Designing a nanobody against a Clostridium helix-turn-helix domain protein

The target is a helix-turn-helix domain protein from Clostridium, or possibly one domain of it.

Target sequence: MNKTTTFREVFETVETGSFAAYKDLPENTLAEKIIKLRMLNGLTQRQFAARCGIGYSSLCRYEVGGVINSDNLEKIIGALNLDVHYFD

Starting nanobody, numbered sequentially along the chain like the target: QVQLVEYGGGSVQAGGYLRLSCVASGSTSSIIRTGWYRQAPGKERELVASINTFGDTNYADSVKGRFTISRDNAKNTVYLQMNSLKPEDTAVYYCAALSLSSGWTEYWGQGTQVTVSS

Here is the predicted structure of the unmutated complex.
Amino acid sequence: MNKTTTFREVFETVETGSFAAYKDLPENTLAEKIIKLRMLNGLTQRQFAARCGIGYSSLCRYEVGGVINSDNLEKIIGALNLDVHYFD
Amino acid sequence: QVQLVEYGGGSVQAGGYLRLSCVASGSTSSIIRTGWYRQAPGKERELVASINTFGDTNYADSVKGRFTISRDNAKNTVYLQMNSLKPEDTAVYYCAALSLSSGWTEYWGQGTQVTVSS
């Protein structure tokens, strides 16, 4: 019923997937940018949250369109060495 | 631009070992993930192992416990240590790197042959 089951299936394939499979993912929304950054790094949601220093449940909400606070956004930018305007 | 050159391929008997090197040059600071792919004749290219900027590694199930990927950032080099080699590991091995600079770009080496004979 919900996309949550689909994300679990994607997690299993992402760990063994090709770089090329993910470079063309959309980046039109904040959630899409975050998903794309994570998948191109080859990380599960739990791993990505840990590497960025943010909560796992918070990341899961962000990836389905939940509101992200500026502190957590800054943590993602810092962890991945992104331009400060990457999410603008 | 990024250029990748593979070294260390060759022929070895089953049970042996090889170490592959992938040396990157050019705009290497933009590389976020490097991996080794392989392609045997008549088969699709498959990811063998990858390593990201954090040092997190991923392995194909067929090589887990036998192959190890590692990185030396000072030398811009990614290694694939291949132990307990089997004839099924025979393939052309390619280094590939994923870069984020003015967009997402994928770079590939020319490939190196690994042949494992029984």

All structures and effects described here are computed predictions, plausible but unverified by measurement.

1. The first mutant of the binder is Arg33Lys+Ser50Lys. Arg33, in CDR1, rests against target Phe19 and Asn41, and Ser50, in CDR2, also meets that phenylalanine. The predicted verdict is a severely impaired binder, so the starting design remains the incumbent, the best design so far. The mutant has no reliable bound position. Two flexible, charged lysines may be poor neighbours for an aromatic ring, but their effects cannot be separated.

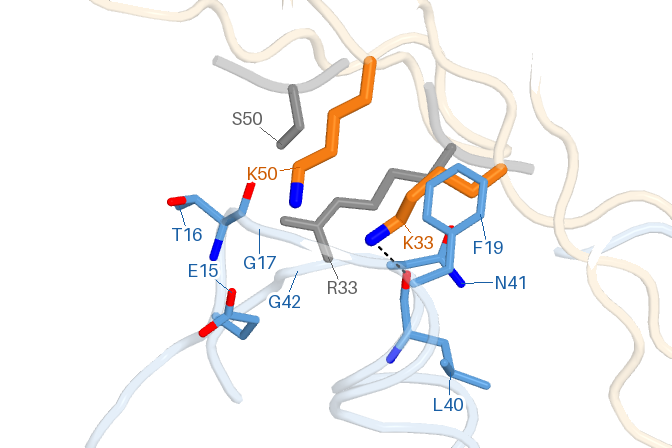
Arg33Lys+Ser50Lys near target Gly17, Phe19, Leu40 and Asn41, with old side chains in gray, new ones in orange and target residues in blue. Each close-up shows one of several predicted models, with close polar atoms joined by dashes; some don't hold up in repeat predictions, and the text doesn't count them.

2. Phe54Leu replaces a CDR2 ring that lies against target Leu43, Arg51, Ala79 and Leu80. The mutant shows a large loss of predicted affinity, and the incumbent stays. No convincing complex emerges. Leucine is still hydrophobic, so this patch probably needs the size and flat face of the ring as well as its nonpolar character.

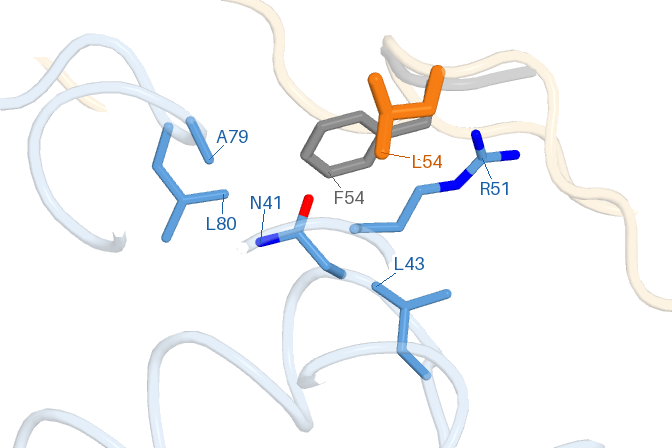
Phe54Leu, overlaid on the incumbent's pose, with target Asn41, Leu43, Arg51, Ala79 and Leu80.

3. Thr53Tyr+Asp56Ile alters CDR2 on either side of that ring. Thr53 only grazes target Asn41, while Asp56 touches target Leu43 and forms a salt bridge with target Arg51. Predicted binding deteriorates sharply, and the pair is dropped. The binder can no longer be placed with confidence. Isoleucine cannot form the salt bridge, and tyrosine adds considerable bulk; either could be responsible.

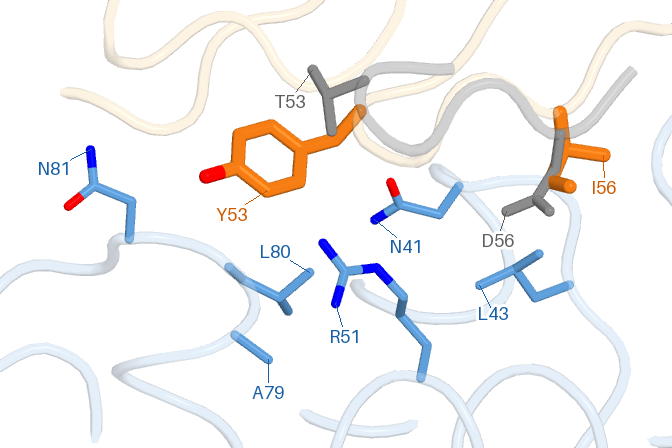
Thr53Tyr+Asp56Ile beside target Asn41, Leu43, Arg51 and Leu80.

4. Arg33Tyr+Asp56Ile exchanges the arginine lying on target Phe19 and Asn41, together with the aspartate paired with target Arg51. When these substitutions are introduced, the modelled complex is much weaker, and the incumbent stands. Again there is no dependable structure to inspect. Sharing Asp56Ile with the previous mutant casts suspicion on the missing salt bridge, although neither mutant isolates that change.

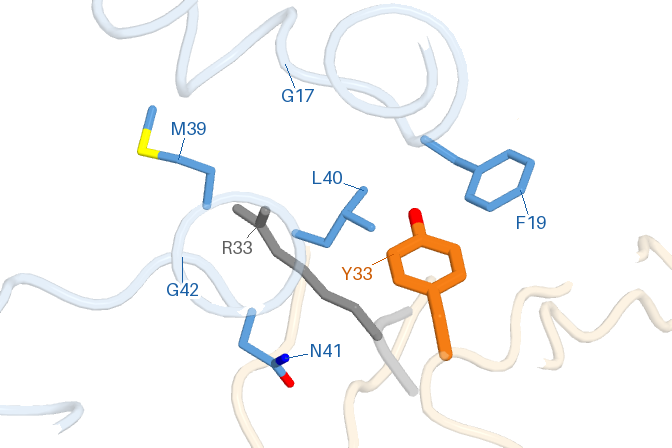
The Arg33Tyr substitution near target Phe19, Met39, Leu40 and Asn41.

5. Ile32Leu+Gly35Ser makes two modest changes in CDR1, where Ile32 contacts target Leu40 and Gly35 scarcely reaches target Phe19. The pair improves predicted binding and becomes the incumbent. Leu32 touches target Leu40 and Asn41, while Ser35 has no consistent target contact. Binder Arg33 gains a hydrogen bond to the backbone of target Asn41, and binder Phe54 settles against the same residue, though binder Leu98 leaves target Phe19. A closer fit around the asparagine may explain the gain, but neither substitution can claim it alone.

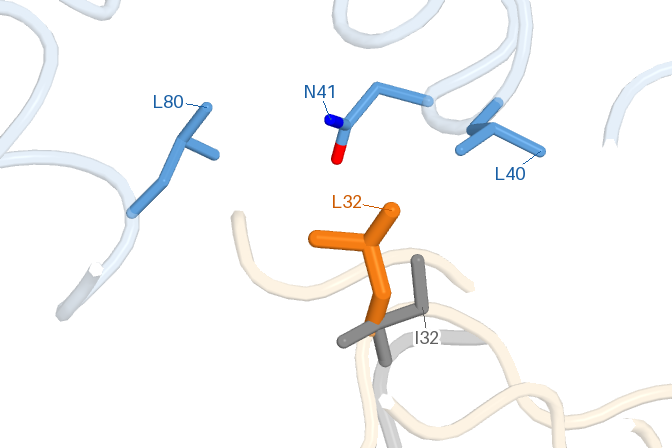
The Ile32Leu substitution with target Leu40, Asn41 and Leu80.

6. Ser29Ile puts a larger, nonpolar side chain at a CDR1 position that just brushes target Asn81. The computed verdict is an improved binder, and Ile29 is carried forward. The isoleucine makes the same marginal contact, so the contacts do not explain the result. An influence on the shape of the loop is one possibility.

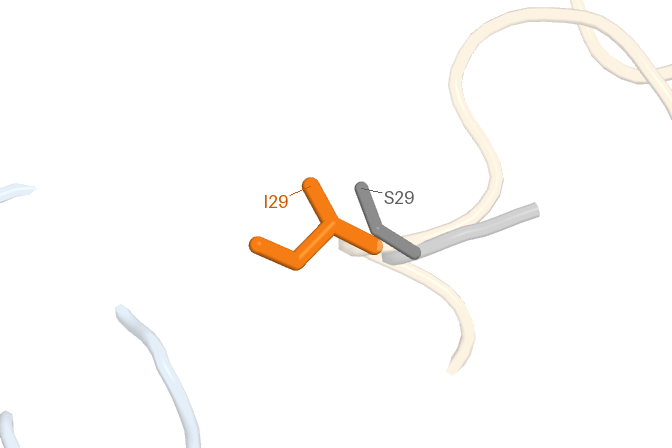
Ser29Ile, with no target residue near enough to be drawn.

7. Leu32Ile restores the original residue where leucine now touches target Leu40 and Asn41, leaving Ile29 and Ser35 in place. The mutant gains predicted affinity and becomes the incumbent. Ile32 keeps the same partners. Binder Thr53 now hydrogen-bonds to target Asn41 through its backbone and side chain and leans on target Leu80, while binder Asp56 loses touch with target Leu43. Isoleucine may help seat the neighbouring CDR2. Notice that a member of a successful pair, here Leu32, need not be the best choice for its position.

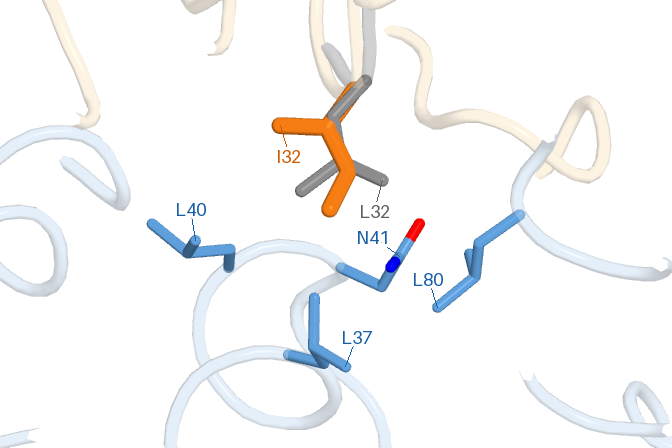
Leu32Ile among target Leu37, Leu40, Asn41 and Leu80.

8. Leu100Val shortens a CDR3 side chain that rests on target Tyr86. Modelled binding deteriorates greatly, so the incumbent is kept. Val100 touches target Leu37 as well as Tyr86, and binder Ser30 gains hydrogen bonds to the target backbone at Asn81 and Asp83. However, binder Ile32 loses target Asn41, and binder Trp104 loses target Leu37. Valine branches right next to the backbone and may shift the loop at its neighbours' expense.

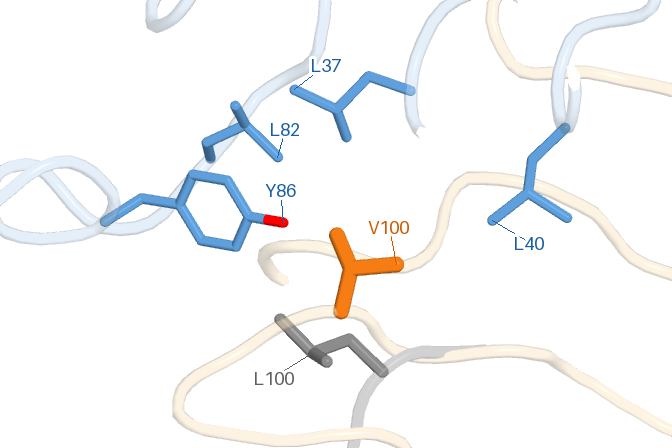
Leu100Val with target Leu37, Leu40, Leu82 and Tyr86.

9. Trp104Ser exchanges a large CDR3 ring system, spread over target Lys23, Lys36, Leu37 and Leu40, for a small polar group. With serine introduced, the complex is predicted to be weaker, and tryptophan stays. Ser104 touches target Lys23 and hydrogen-bonds to its backbone and to target Lys36, but reaches neither leucine. Binder Ile29 and Ser30 gain contacts along target Asn81 to Asp83. These additions apparently do not repay the lost hydrophobic cover.

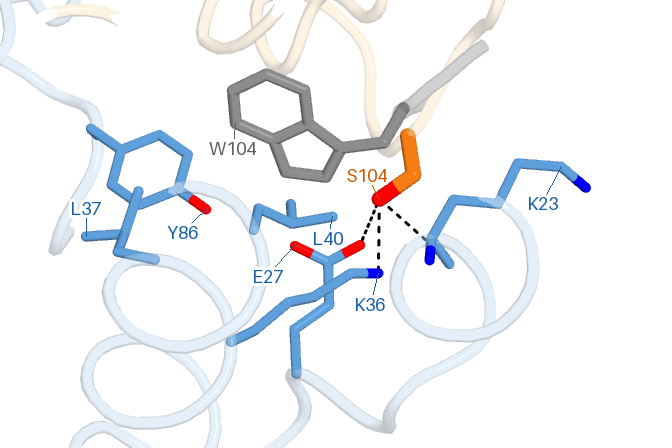
Trp104Ser facing target Lys23, Lys36, Leu37 and Leu40.

10. Ile29Thr+Leu100Ile changes CDR1 and CDR3 together. In the incumbent, Ile29 sits against target Asn81 and Leu100 against target Tyr86. The pair greatly weakens predicted binding and is set aside. Thr29 hardly reaches its partner, while Ile100 still meets the tyrosine. Contacts appear elsewhere, including a hydrogen bond from binder Trp104 to target Glu27, but binder Ile32 and Leu98 lose target Asn41 and Leu40, respectively. Isoleucine branches as valine does, which suggests a shared difficulty at position 100, though Thr29 may contribute.

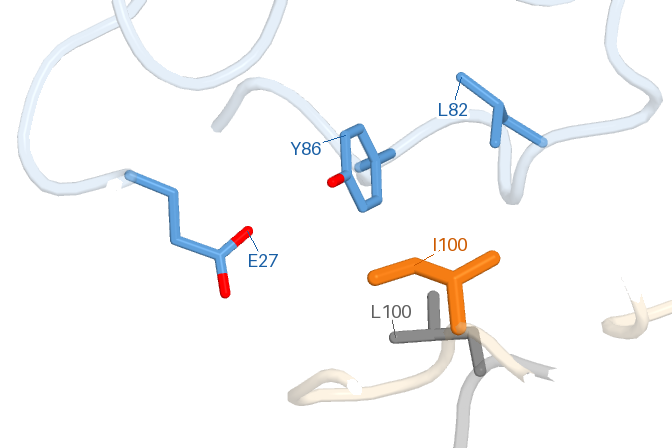
The Leu100Ile substitution near target Glu27, Leu82 and Tyr86.

11. Thr53Ser removes a methyl group from the CDR2 residue that hydrogen-bonds to target Asn41 and touches target Leu80. The predicted verdict is a roughly equivalent binder, and the incumbent keeps threonine. Ser53 preserves the hydrogen bonding but gives up the leucine contact. The polar interactions therefore seem to matter more here than the methyl group.

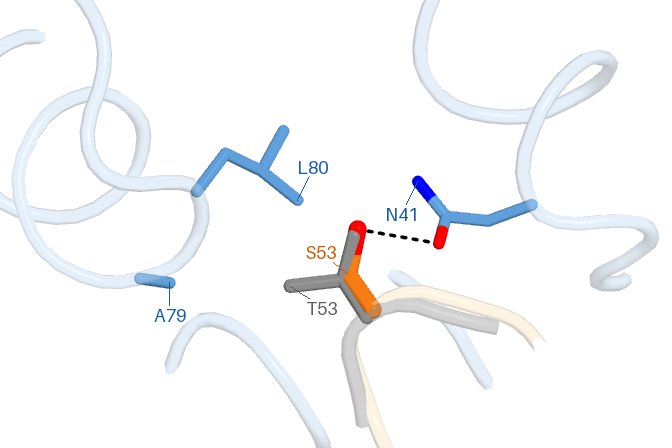
Thr53Ser beside target Asn41, Ala79 and Leu80.

12. Arg33His replaces a CDR1 side chain that lies on target Phe19 and hydrogen-bonds to the target backbone at Leu40 and Asn41. Predicted affinity is near parity, so the incumbent is unchanged. His33 contacts target Phe19 and Ala20 without making those hydrogen bonds. They appear dispensable, at least when the replacement still covers the phenylalanine.

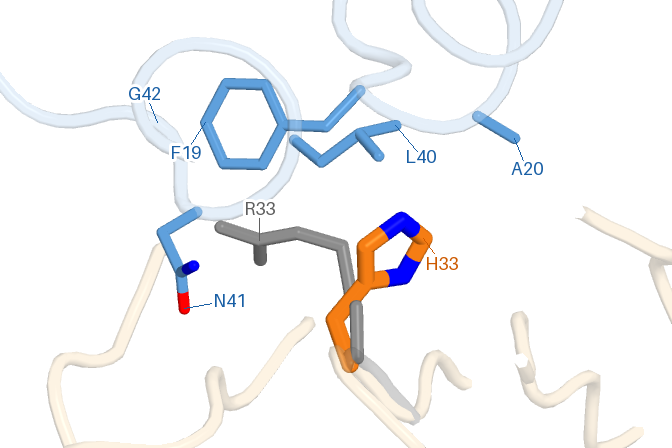
Arg33His with target Phe19, Ala20, Leu40 and Asn41.

13. Trp104Phe puts a smaller aromatic ring where tryptophan spans target Lys23, Lys36, Leu37 and Leu40. Computed binding deteriorates markedly, and the substitution is discarded. Phe104 reaches target Lys23, Glu27, Lys36 and Leu40 but misses Leu37. Binder Ile32 also parts from target Asn41, and binder Leu100 from target Tyr86. Aromatic character alone seems insufficient; the breadth of tryptophan may hold the surrounding interface in place.

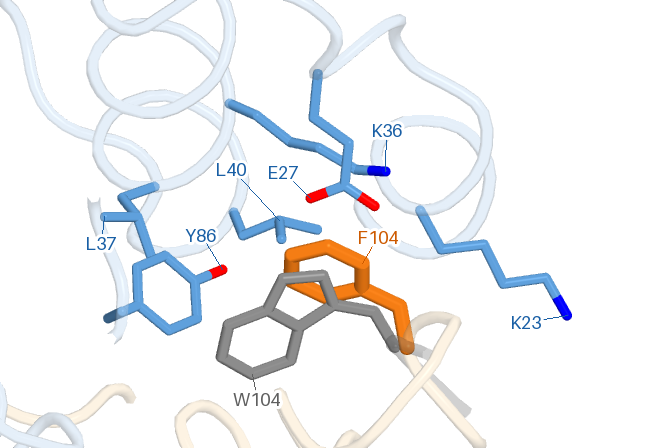
Trp104Phe among target Lys23, Glu27, Lys36, Leu37 and Leu40.

14. Trp104Leu offers an aliphatic side chain to the same target lysines and leucines. When it is introduced, the modelled complex is far weaker, and tryptophan again stays. Leu104 retains only target Lys23 and Leu40. All three replacements miss target Leu37, which points to the importance of reach. Serine may suffer least because its hydrogen bonds offer some compensation that the nonpolar side chains cannot.

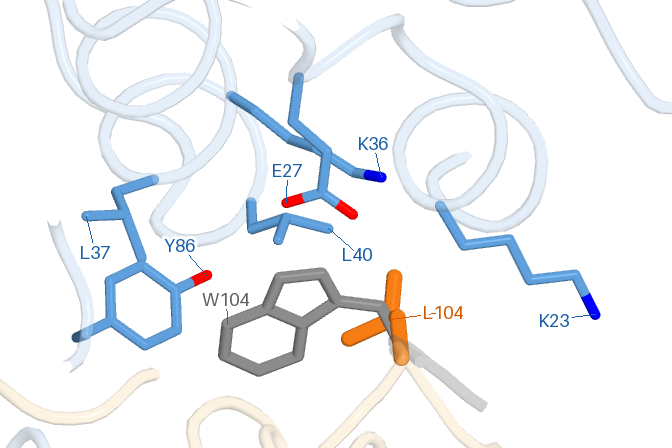
Trp104Leu facing target Lys23, Lys36, Leu37 and Leu40.

15. Arg33Ile+Leu100Arg removes a positive charge from CDR1 and adds one to CDR3. Arg33 contacts target Phe19 and the backbone of target Leu40 and Asn41, while Leu100 lies on target Tyr86. The pair improves predicted binding and becomes the incumbent. Ile33 still covers the phenylalanine. Arg100 keeps the tyrosine contact and forms a salt bridge with target Glu27, despite approaching the like-charged target Lys33. Binder Leu98 gains target Ala20, and binder Trp104 loses target Lys23. The salt bridge and a nonpolar partner for the phenylalanine are both plausible benefits, but their shares are unknown.

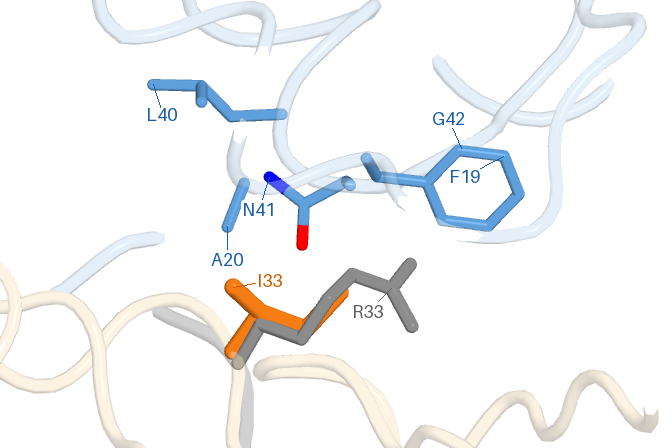
The Arg33Ile substitution near target Phe19, Ala20, Leu40 and Asn41.

16. Arg100Ile+Glu106Asp changes two CDR3 residues. Arg100 engages target Glu27 and Tyr86, whereas Glu106 only skims target Ala20 and Lys23. The computed verdict is a badly impaired binder, and the incumbent holds. Ile100 keeps the tyrosine contact without the salt bridge, while Asp106 forms its own bridge to target Lys23. Binder Trp104 gains a hydrogen bond to target Glu27, but binder Ile32, Tyr37 and Phe54 lose their contacts with target Asn41, Ser18 and Phe48, respectively. The lost charge pair or the branching at position 100 may be responsible, although Asp106 cannot be excluded.

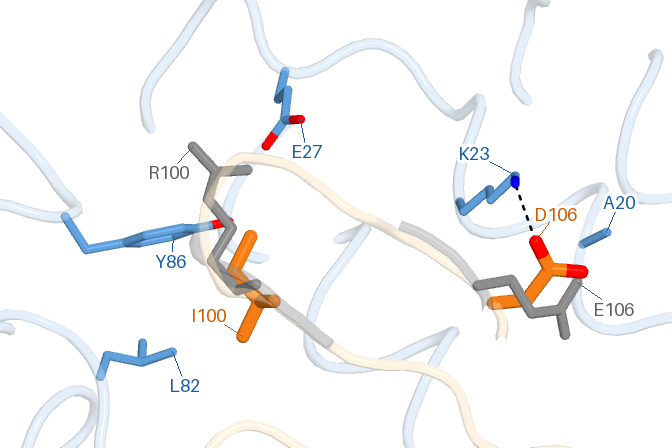
Arg100Ile+Glu106Asp with target Ala20, Lys23, Glu27 and Tyr86.

The best design overall is mutant 15, which carries Ser29Ile+Arg33Ile+Gly35Ser+Leu100Arg relative to the start. It is predicted to bind far better than the starting nanobody, with a confidently modelled interface.

Final sequence: QVQLVEYGGGSVQAGGYLRLSCVASGSTISIIITSWYRQAPGKERELVASINTFGDTNYADSVKGRFTISRDNAKNTVYLQMNSLKPEDTAVYYCAALSRSSGWTEYWGQGTQVTVSS

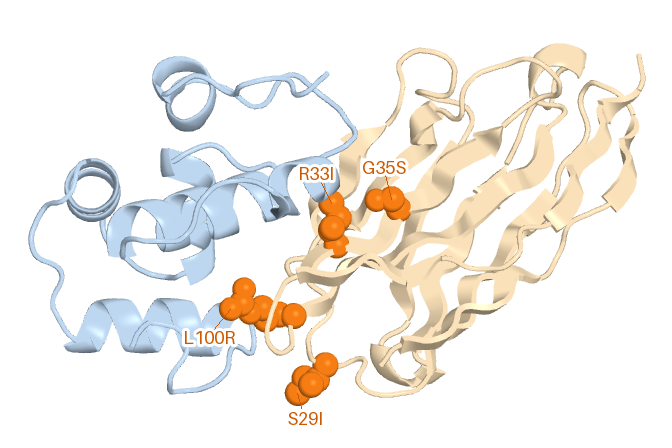
The whole final complex, with the target in pale blue, the binder in pale orange and the side chains that differ from the start as orange spheres.

Against this target, the predictions favor two large aromatic anchors on the binder: Phe54 on the patch around target Leu43, Arg51, Ala79 and Leu80, and Trp104 across target Lys36, Leu37 and Leu40. Target Asn41 takes hydrogen bonds from binder Asn52 and from position 53, where threonine or serine serves, and is contacted by position 32, where isoleucine is preferred to leucine. Binder Asp56 is probably worth keeping opposite target Arg51.

The predictions also favor Ile33 over target Phe19 combined with Arg100, whose long, positive side chain reaches target Glu27 and Tyr86. Binder Ile29 helps for reasons that remain unclear, and Ser35 is retained without a separate test. The changes to avoid are shrinking either anchor and placing valine, or probably isoleucine, at position 100. Paired lysines at 33 and 50 are also disfavored, as are the tested combinations that remove Asp56. New polar contacts are no assurance of better predicted binding when established packing is lost.